User: The target is a ParB/Sulfiredoxin domain-containing protein from Arcobacter ellisii: MKLDEIIILDRLRSINTDMISPLSDSIQRNGLLNPITINQNNILISGYHRYTACKELNFETILCNIVNTEDEDKMKLIEIDENLIRAELE

The starting antibody Fv is: VH: EVQLVQSGAEVKKPGASVKVSCKASGYNFAASNMHWVRQAPGQGLEWMGRIYIKLDIINYAQKFQGRVTMTRDTSISTAYMELSRLRSDDTAVYYCARRLLDYWGQGTLVTVSS VL: QSVLTQPPSVSEAPRQRVTISCSGSSSNIGDYNVHWYQQLPGKAPKLLIYYDNRRPAGVSDRFSGSKSGTSASLAISGLQSEDEADYYCAAWDDSLGAYVFGGGTKLTVL

Predicted complex (target, then binder):
Amino acid sequence: MKLDEIIILDRLRSINTDMISPLSDSIQRNGLLNPITINQNNILISGYHRYTACKELNFETILCNIVNTEDEDKMKLIEIDENLIRAELE
Amino acid sequence: EVQLVQSGAEVKKPGASVKVSCKASGYNFAASNMHWVRQAPGQGLEWMGRIYIKLDIINYAQKFQGRVTMTRDTSISTAYMELSRLRSDDTAVYYCARRLLDYWGQGTLVTVSS
Amino acid sequence: QSVLTQPPSVSEAPRQRVTISCSGSSSNIGDYNVHWYQQLPGKAPKLLIYYDNRRPAGVSDRFSGSKSGTSASLAISGLQSEDEADYYCAAWDDSLGAYVFGGGTKLTVL
Repeated sequence: MKLDEIIILDRLRSINTDMISPLSDSIQRNGLLNPITINQNNILISGYHRYTACKELNFETILCNIVNTEDEDKMKLIEIDENLIRAELE
Repeated sequence: EVQLVQSGAEVKKPGASVKVSCKASGYNFAASNMHWVRQAPGQGLEWMGRIYIKLDIINYAQKFQGRVTMTRDTSISTAYMELSRLRSDDTAVYYCARRLLDYWGQGTLVTVSS
Repeated sequence: QSVLTQPPSVSEAPRQRVTISCSGSSSNIGDYNVHWYQQLPGKAPKLLIYYDNRRPAGVSDRFSGSKSGTSASLAISGLQSEDEADYYCAAWDDSLGAYVFGGGTKLTVL
């Protein structure tokens, strides 16, 4: 998946920025071992630290899993639930 | 190279409307969003709103709700901001800026004077 | 007034270090990352720091950001005359449903 096709919603609560540099170092040595998760509309669901690391490394593409969010209400819940998804980044 | 090129300066009378364009290049316009930010002369930055381009989902700052309209035309990679019922305190430089406000247009001076 | 509070101006001698504070609340800086912008005279703002402390490519490591609680700080070391600019902090504010900026800080290098 091309990084520039991924839609990032701006309502993400604070991420642990101290994790990005070590993650970038690991990705350079080992590649991206765990895919990020996007939905069928290319909206980023999880893996914000990995996305940010790959973006800073100037990767053109990124390994993705695709999950289906089936309706407009789920899309709006994902936007609201970005704050709840933050706990998973730990 | 990411570029955001805005339409030229405008002079308007109170009560009129203005529509500023912002043409994007060098990135996937549809997959991003666009912010509009203004700056009155000698003043700070003021966020006006944001449009998610592909989704056509818009958030307006409450101060401008009812006077501002944000649109886009993906076929020409162009975003638009229209401000209606202009008054003298709307005199400002209007900027478009990409997601995270990481790239900014050159600004469009809108002068509202009688 | 601006939702985020910055000193209106700071000044310091060349080669010295200065910090610019940005004070917010739990509805913005407390829950959301801070970004910093440099605006040179007559120019559009330029992203300087994102996600509290990350530098974009091309931004000198003389610039650093930090965040603690509801406050953030931009530090500039090794001051140069070309650092004279206005500096703005920004964050999302959940109670307003908007991005909010600090009032800006004018840096003078004496």

Where is the site?

Advisor: It centres on target residues Asp4 to Thr17, including charged Asp10, Arg11 and Arg13, with Ile43, Tyr48, Lys55 and Glu56 nearby. All structures and outcomes here are computed, and none is measured. Numbering is sequential along each chain, not an antibody scheme.

User: Heavy-chain Asn28 hydrogen-bonds to target Asp4, heavy-chain Arg50 salt-bridges target Asp10, and heavy-chain Lys54 rests against target Ile7. What would you expect from Asn28→Tyr + Arg50→Lys + Lys54→Gly?

Advisor: Probably weaker binding, so the starting design remains the current lead. The variant cannot be placed reliably on the target, leaving the cause open.

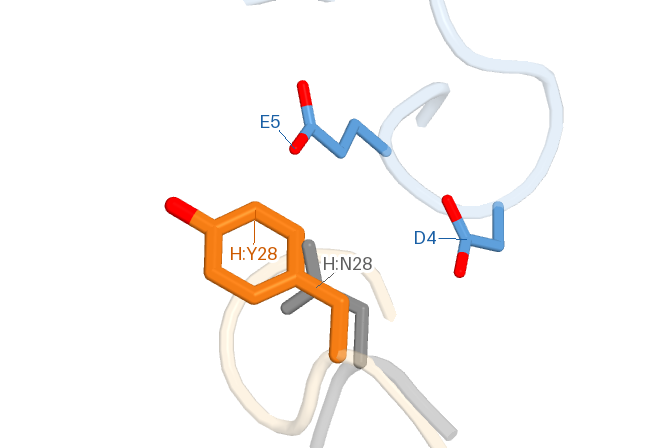
Heavy-chain Asn28→Tyr is shown with the old side chain gray, the new one orange, and target Asp4 and Glu5 blue. In every panel, a dashed line is a polar contact in that particular model; the discussion ignores those that don't recur across predictions.

User: In light-chain CDR3, Trp92 and Gly97 make no steady contact, while Tyr99 grazes target Asp10. Characterise the outcome of Trp92→His + Gly97→Asp + Tyr99→Trp.

Advisor: Improved predicted binding, making this the current lead. Light-chain Asp97 salt-bridges target Arg11, light-chain Trp99 packs against and hydrogen-bonds to target Asp10, and light-chain His92 brushes both target residues. Giving these charges partners probably helps, though no mutation can be credited alone.

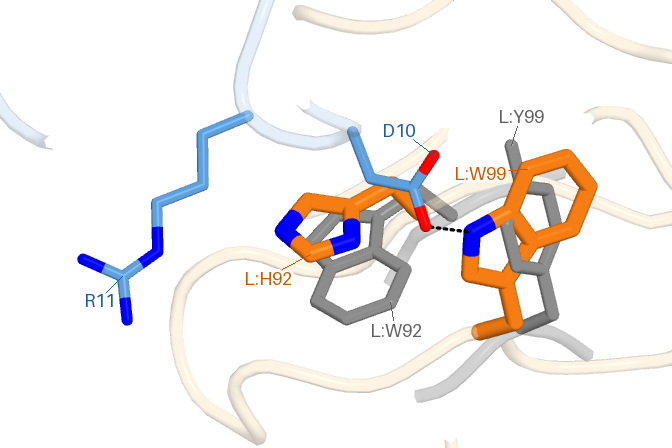
Light-chain Trp92→His + Tyr99→Trp appears beside target Asp10 and Arg11.

User: Light-chain Asn33 hydrogen-bonds to target Ile15's backbone, and light-chain Arg54 salt-bridges target Glu56. Would heavy-chain Asn28→Pro + light-chain Asn33→Tyr + Arg54→Tyr disrupt binding?

Advisor: Yes, severely in the prediction, with no dependable pose. Tyrosine may be too bulky so near the target backbone.

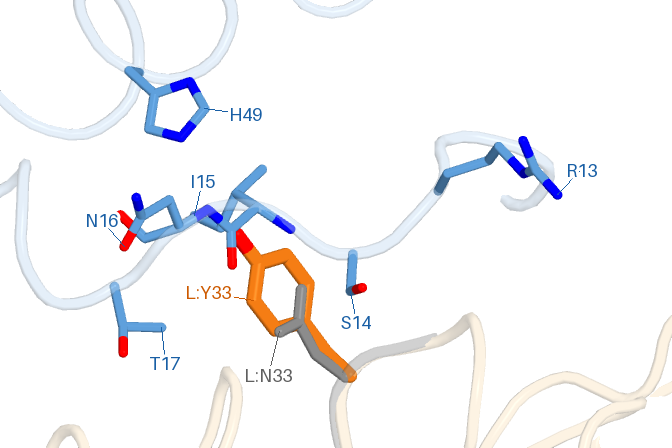
Light-chain Asn33→Tyr is overlaid on the earlier pose near target Ser14 and Ile15.

User: Heavy-chain Tyr52 lies against target Leu9 and hydrogen-bonds to target Asp10's backbone. Would heavy-chain Asn28→Arg + Tyr52→Phe be an upgrade?

Advisor: No, a predicted downgrade, with uncertain placement. Phenylalanine lacks tyrosine's hydrogen-bonding hydroxyl, but disturbing the contact with target Asp4 could also matter.

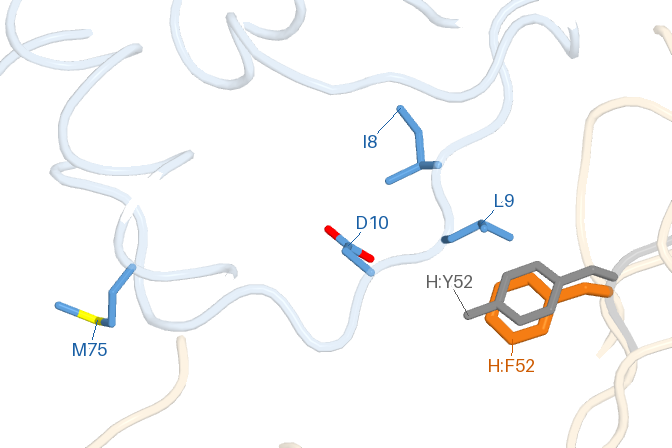
Heavy-chain Tyr52→Phe appears beside target Leu9 and Asp10.

User: Heavy-chain Leu55 nestles against target Ile7 and Ile43. Does heavy-chain Arg50→Ser + Tyr52→Phe + Leu55→Phe weaken binding?

Advisor: Yes, predicted binding falls sharply, and no trustworthy pose emerges. Removing both a charge and a hydroxyl that engage target Asp10 is a plausible cause.

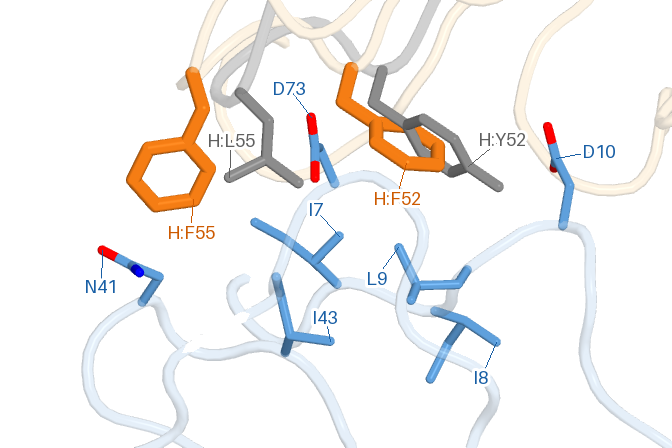
Heavy-chain Leu55→Phe + Tyr52→Phe appears near target Ile7, Asp10 and Ile43.

User: Heavy-chain Arg99 contacts target Ile8 and Tyr48, and light-chain Tyr32 lies along target Arg11 to Arg13. Does Arg99→Val + Tyr32→Leu reduce binding?

Advisor: No, predicted binding holds, though the variant is not kept. The valine makes no steady contact, while the leucine still covers target Leu12 and Arg13. This suggests the heavy-chain arginine is dispensable.

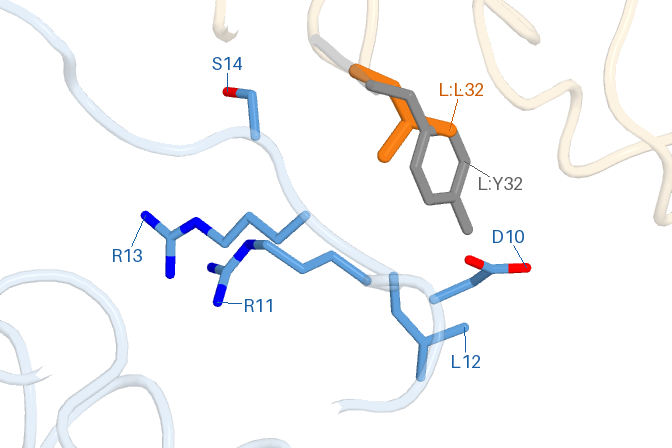
Light-chain Tyr32→Leu appears beside target Arg11, Leu12 and Arg13.

User: Heavy-chain Leu100, in CDR3, has no steady contact. Light-chain Asp31 salt-bridges target Arg13 and hydrogen-bonds to target Ser14. What would you expect from Leu100→Asp + Asp31→Ser?

Advisor: Much stronger predicted binding, and this becomes the current lead. Heavy-chain Asp100 packs against target Arg13, while light-chain Ser31 gives up the salt bridge but keeps a backbone hydrogen bond to target Ser14. The arginine may be better served by an acid in the new location, although no salt bridge appears there.

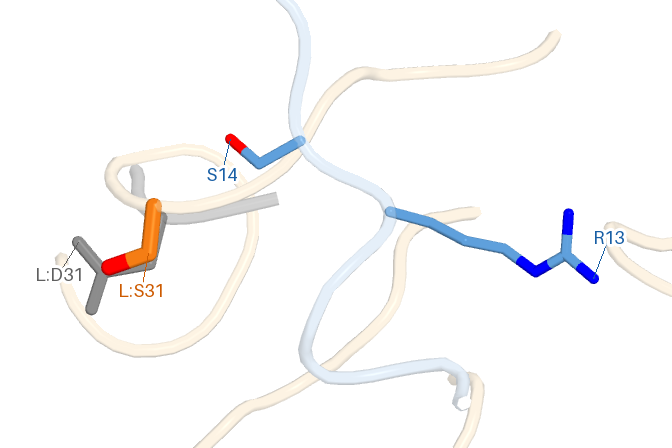
Light-chain Asp31→Ser appears beside target Arg13 and Ser14.

User: Heavy-chain Asn33 hydrogen-bonds to target Asp10. Characterise heavy-chain Asn33→Ser + light-chain Ser31→Asp.

Advisor: Impaired binding is predicted. The salt bridge to target Arg13 returns, but the shorter serine loses target Asp10, which now also lies near heavy-chain Asp100. The lost bond and like-charge repulsion may outweigh the restored bridge.

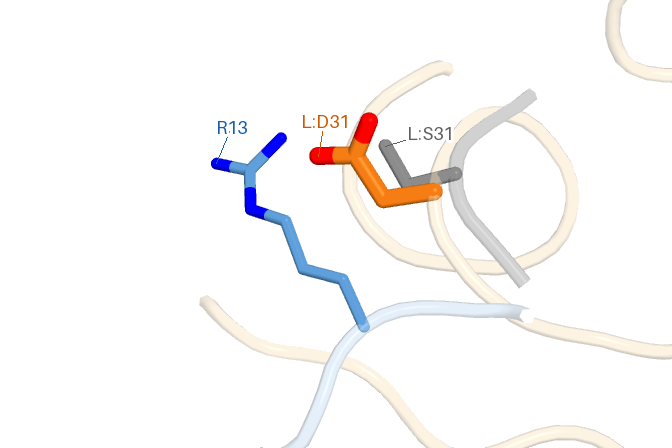
Light-chain Ser31→Asp appears beside target Arg13.

User: Heavy-chain Arg99 now sits near the like charge of target Lys55. Would heavy-chain Asn28→His + Arg99→Trp + light-chain Asn33→Met disrupt binding?

Advisor: Yes, a large loss is predicted, without a reliable pose. Both replaced asparagines bond to target backbone, and larger substitutes may fit poorly.

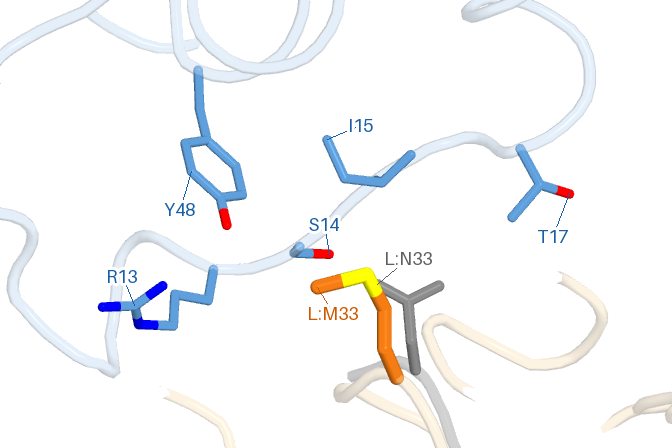
Light-chain Asn33→Met is overlaid on the earlier pose near target Ser14 and Ile15.

User: Suppose someone swaps in heavy-chain Lys54→His + Asp100→Leu + light-chain Arg54→Ser, at contacts with target Ile7, Arg13 and Glu56 respectively. Is that an upgrade?

Advisor: No, a steep predicted downgrade. The pose is unresolved, but withdrawing the acid beside target Arg13 may contribute.

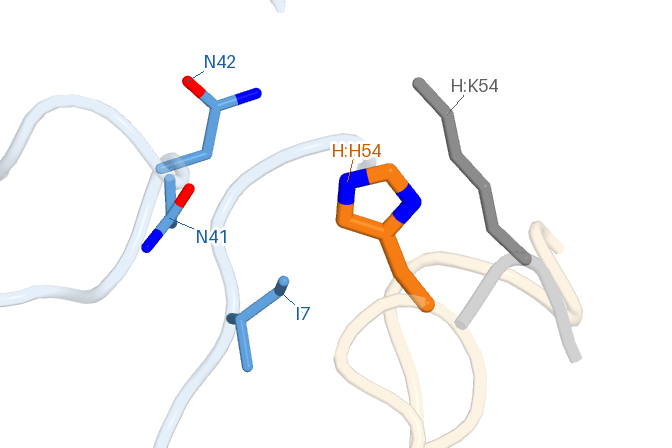
Heavy-chain Lys54→His appears near target Ile7, Asn41 and Asn42.

User: Light-chain Asn53 skims target Thr17, and light-chain Arg54 contacts target Ile20 and Glu56. Does heavy-chain Arg99→Asn + light-chain Asn53→Thr + Arg54→Leu weaken binding?

Advisor: No, it strengthens predicted binding and becomes the current lead. Light-chain Leu54 settles against target Thr17, which light-chain Thr53 only brushes, and heavy-chain Asn99 grazes target Asp10 and Arg13. Less repulsion near target Lys55 may help offset the lost salt bridge.

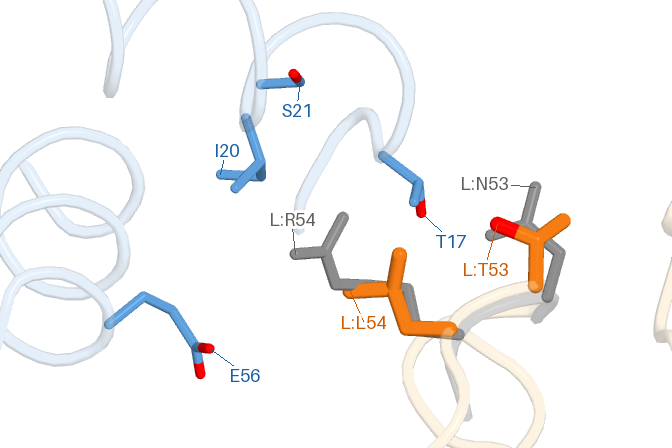
Light-chain Arg54→Leu + Asn53→Thr appears near target Thr17, Ile20 and Glu56.

User: Does heavy-chain Tyr52→Leu + light-chain Asp97→Ser, at contacts with target Leu9, Asp10 and Arg11, reduce binding?

Advisor: Yes, greatly in the prediction, leaving no credible pose. The likely cost is that leucine cannot supply the hydroxyl's hydrogen bond, nor serine the salt bridge.

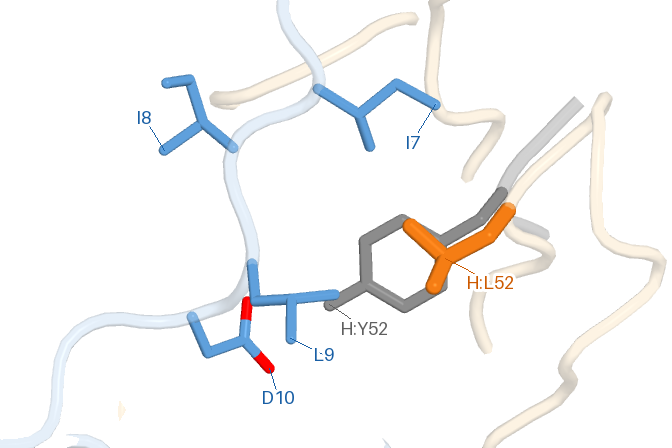
Heavy-chain Tyr52→Leu appears beside target Leu9 and Asp10.

User: Light-chain His92 now presses against target Asp10 and Arg11. Would heavy-chain Asp100→Gln + light-chain Asn33→Asp + His92→Ile disrupt binding?

Advisor: Yes, modelled binding drops steeply, and placement is uncertain. One possible reason is that aspartate's side chain, unlike asparagine's, cannot donate a hydrogen bond to target Ile15's backbone.

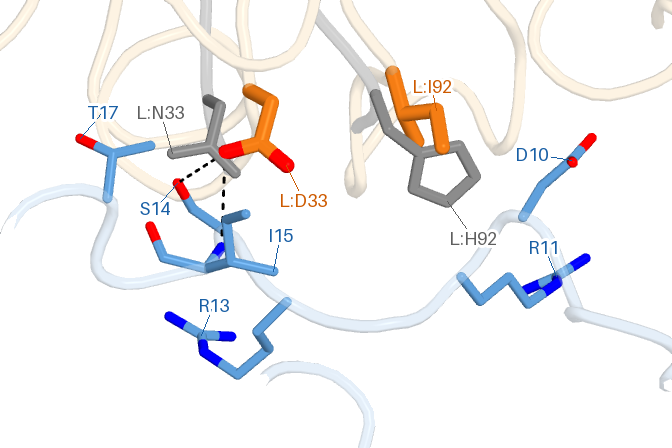
Light-chain Asn33→Asp + His92→Ile appears near target Asp10, Arg11 and Ile15.

User: Light-chain Tyr32 now hydrogen-bonds to target Arg11's backbone and covers target Arg13 and Ser14. Light-chain Tyr50 grazes target Glu56. Would heavy-chain Asn99→Asp + light-chain Tyr32→Trp + Tyr50→Phe be an upgrade?

Advisor: No, a major predicted downgrade, with no settled pose. Tryptophan might crowd the loop, or the new acid might repel target Asp10.

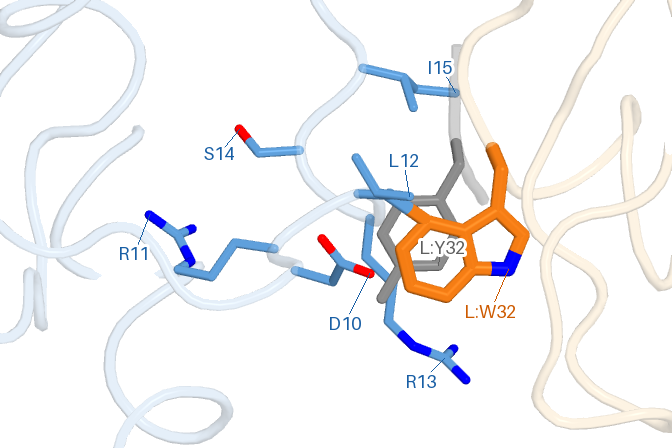
Light-chain Tyr32→Trp appears beside target Arg11, Arg13 and Ser14.

User: Heavy-chain Leu55 still meets target Ile7 and Ile43. Does heavy-chain Leu55→Ala + light-chain Tyr32→Arg weaken binding?

Advisor: Yes, by a wide computed margin. Alanine scarcely reaches those isoleucines, and the new arginine holds target Arg11 but loses target Arg13 and Ser14. Reduced packing at both spots probably contributes.

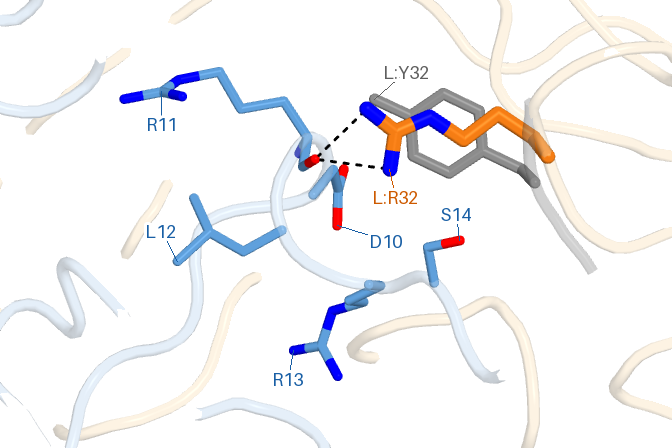
Light-chain Tyr32→Arg appears beside target Arg11, Arg13 and Ser14.

User: What would you expect from heavy-chain Tyr52→Asn + Asn99→Glu + Asp100→Gln, at positions facing target Leu9, Asp10 and Arg13?

Advisor: Much weaker predicted binding. The asparagine meets target Ile7 instead, the glutamate finds no steady partner, and the glutamine brushes target Ile8. Heavy-chain Asn33 also loses a hydrogen bond to target Arg13, suggesting a loosened grip on the central charges.

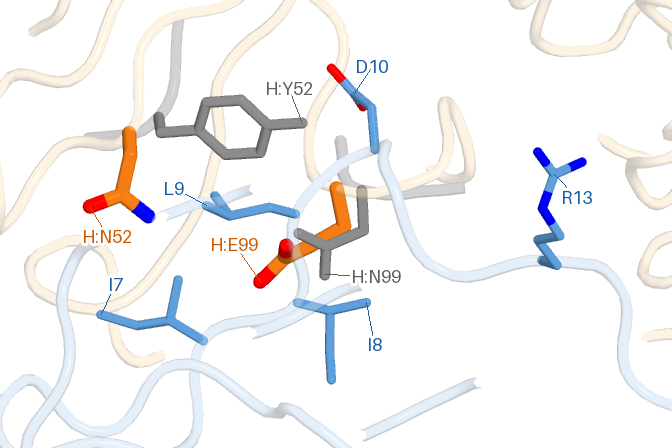
Heavy-chain Tyr52→Asn + Asn99→Glu appears near target Ile7, Asp10 and Arg13.

User: In the current lead, heavy-chain Asn33 hydrogen-bonds to target Asp10 and Arg13. Characterise heavy-chain Asn28→Gly + Asn33→Ile + light-chain Asn33→Gln.

Advisor: Impaired predicted binding. The glycine and glutamine still hydrogen-bond to target Asp4 and Ile15 respectively, but nonpolar isoleucine loses both of its predecessor's bonds, the likeliest cause.

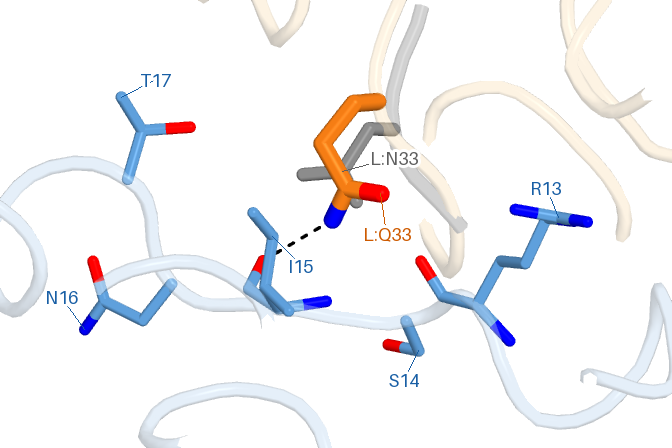
Light-chain Asn33→Gln appears beside target Ser14 and Ile15.

User: Which design is best overall?

Advisor: The current lead, predicted to bind far better than the start. It carries heavy-chain Arg99→Asn + Leu100→Asp and light-chain Asp31→Ser + Asn53→Thr + Arg54→Leu + Trp92→His + Gly97→Asp + Tyr99→Trp.

Its sequence is: VH: EVQLVQSGAEVKKPGASVKVSCKASGYNFAASNMHWVRQAPGQGLEWMGRIYIKLDIINYAQKFQGRVTMTRDTSISTAYMELSRLRSDDTAVYYCARNDLDYWGQGTLVTVSS VL: QSVLTQPPSVSEAPRQRVTISCSGSSSNIGSYNVHWYQQLPGKAPKLLIYYDTLRPAGVSDRFSGSKSGTSASLAISGLQSEDEADYYCAAHDDSLDAWVFGGGTKLTVL

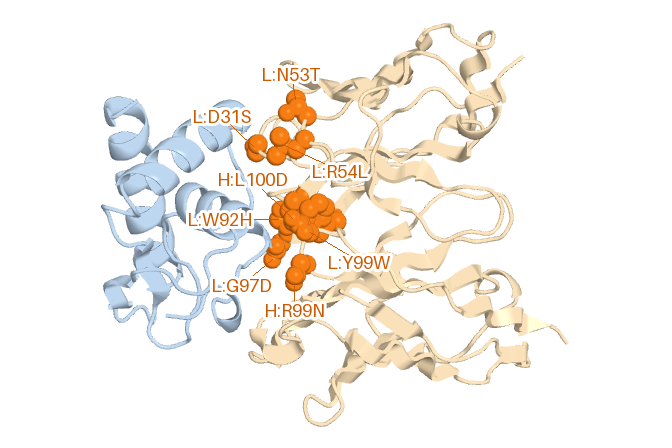
The final complex shows the target pale blue, the binder pale orange, and mutated side chains as orange spheres.

User: What does this target want from a binder?

Advisor: The predictions favor surrounding its central charges. Target Asp10 takes a positive charge from heavy-chain Arg50 and hydrogen bonds from heavy-chain Asn33 and Tyr52 and light-chain Trp99. Target Arg11 takes acids, light-chain Asp94 and Asp97, plus ring packing from light-chain Tyr32 and His92. Target Arg13 appears to suit an acid at heavy-chain position 100.

Around that core, they favor a mid-sized hydrophobe, heavy-chain Leu55, against target Ile7 and Ile43, and compact amides, heavy-chain Asn28 and light-chain Asn33, against target backbone.

Because the mutations come in groups, single-position preferences are inferences. Still, the predictions argue against stripping partners from target Asp10, replacing heavy-chain Tyr52, putting an acid at heavy-chain position 99, enlarging light-chain Asn33, or placing tryptophan or arginine at light-chain position 32.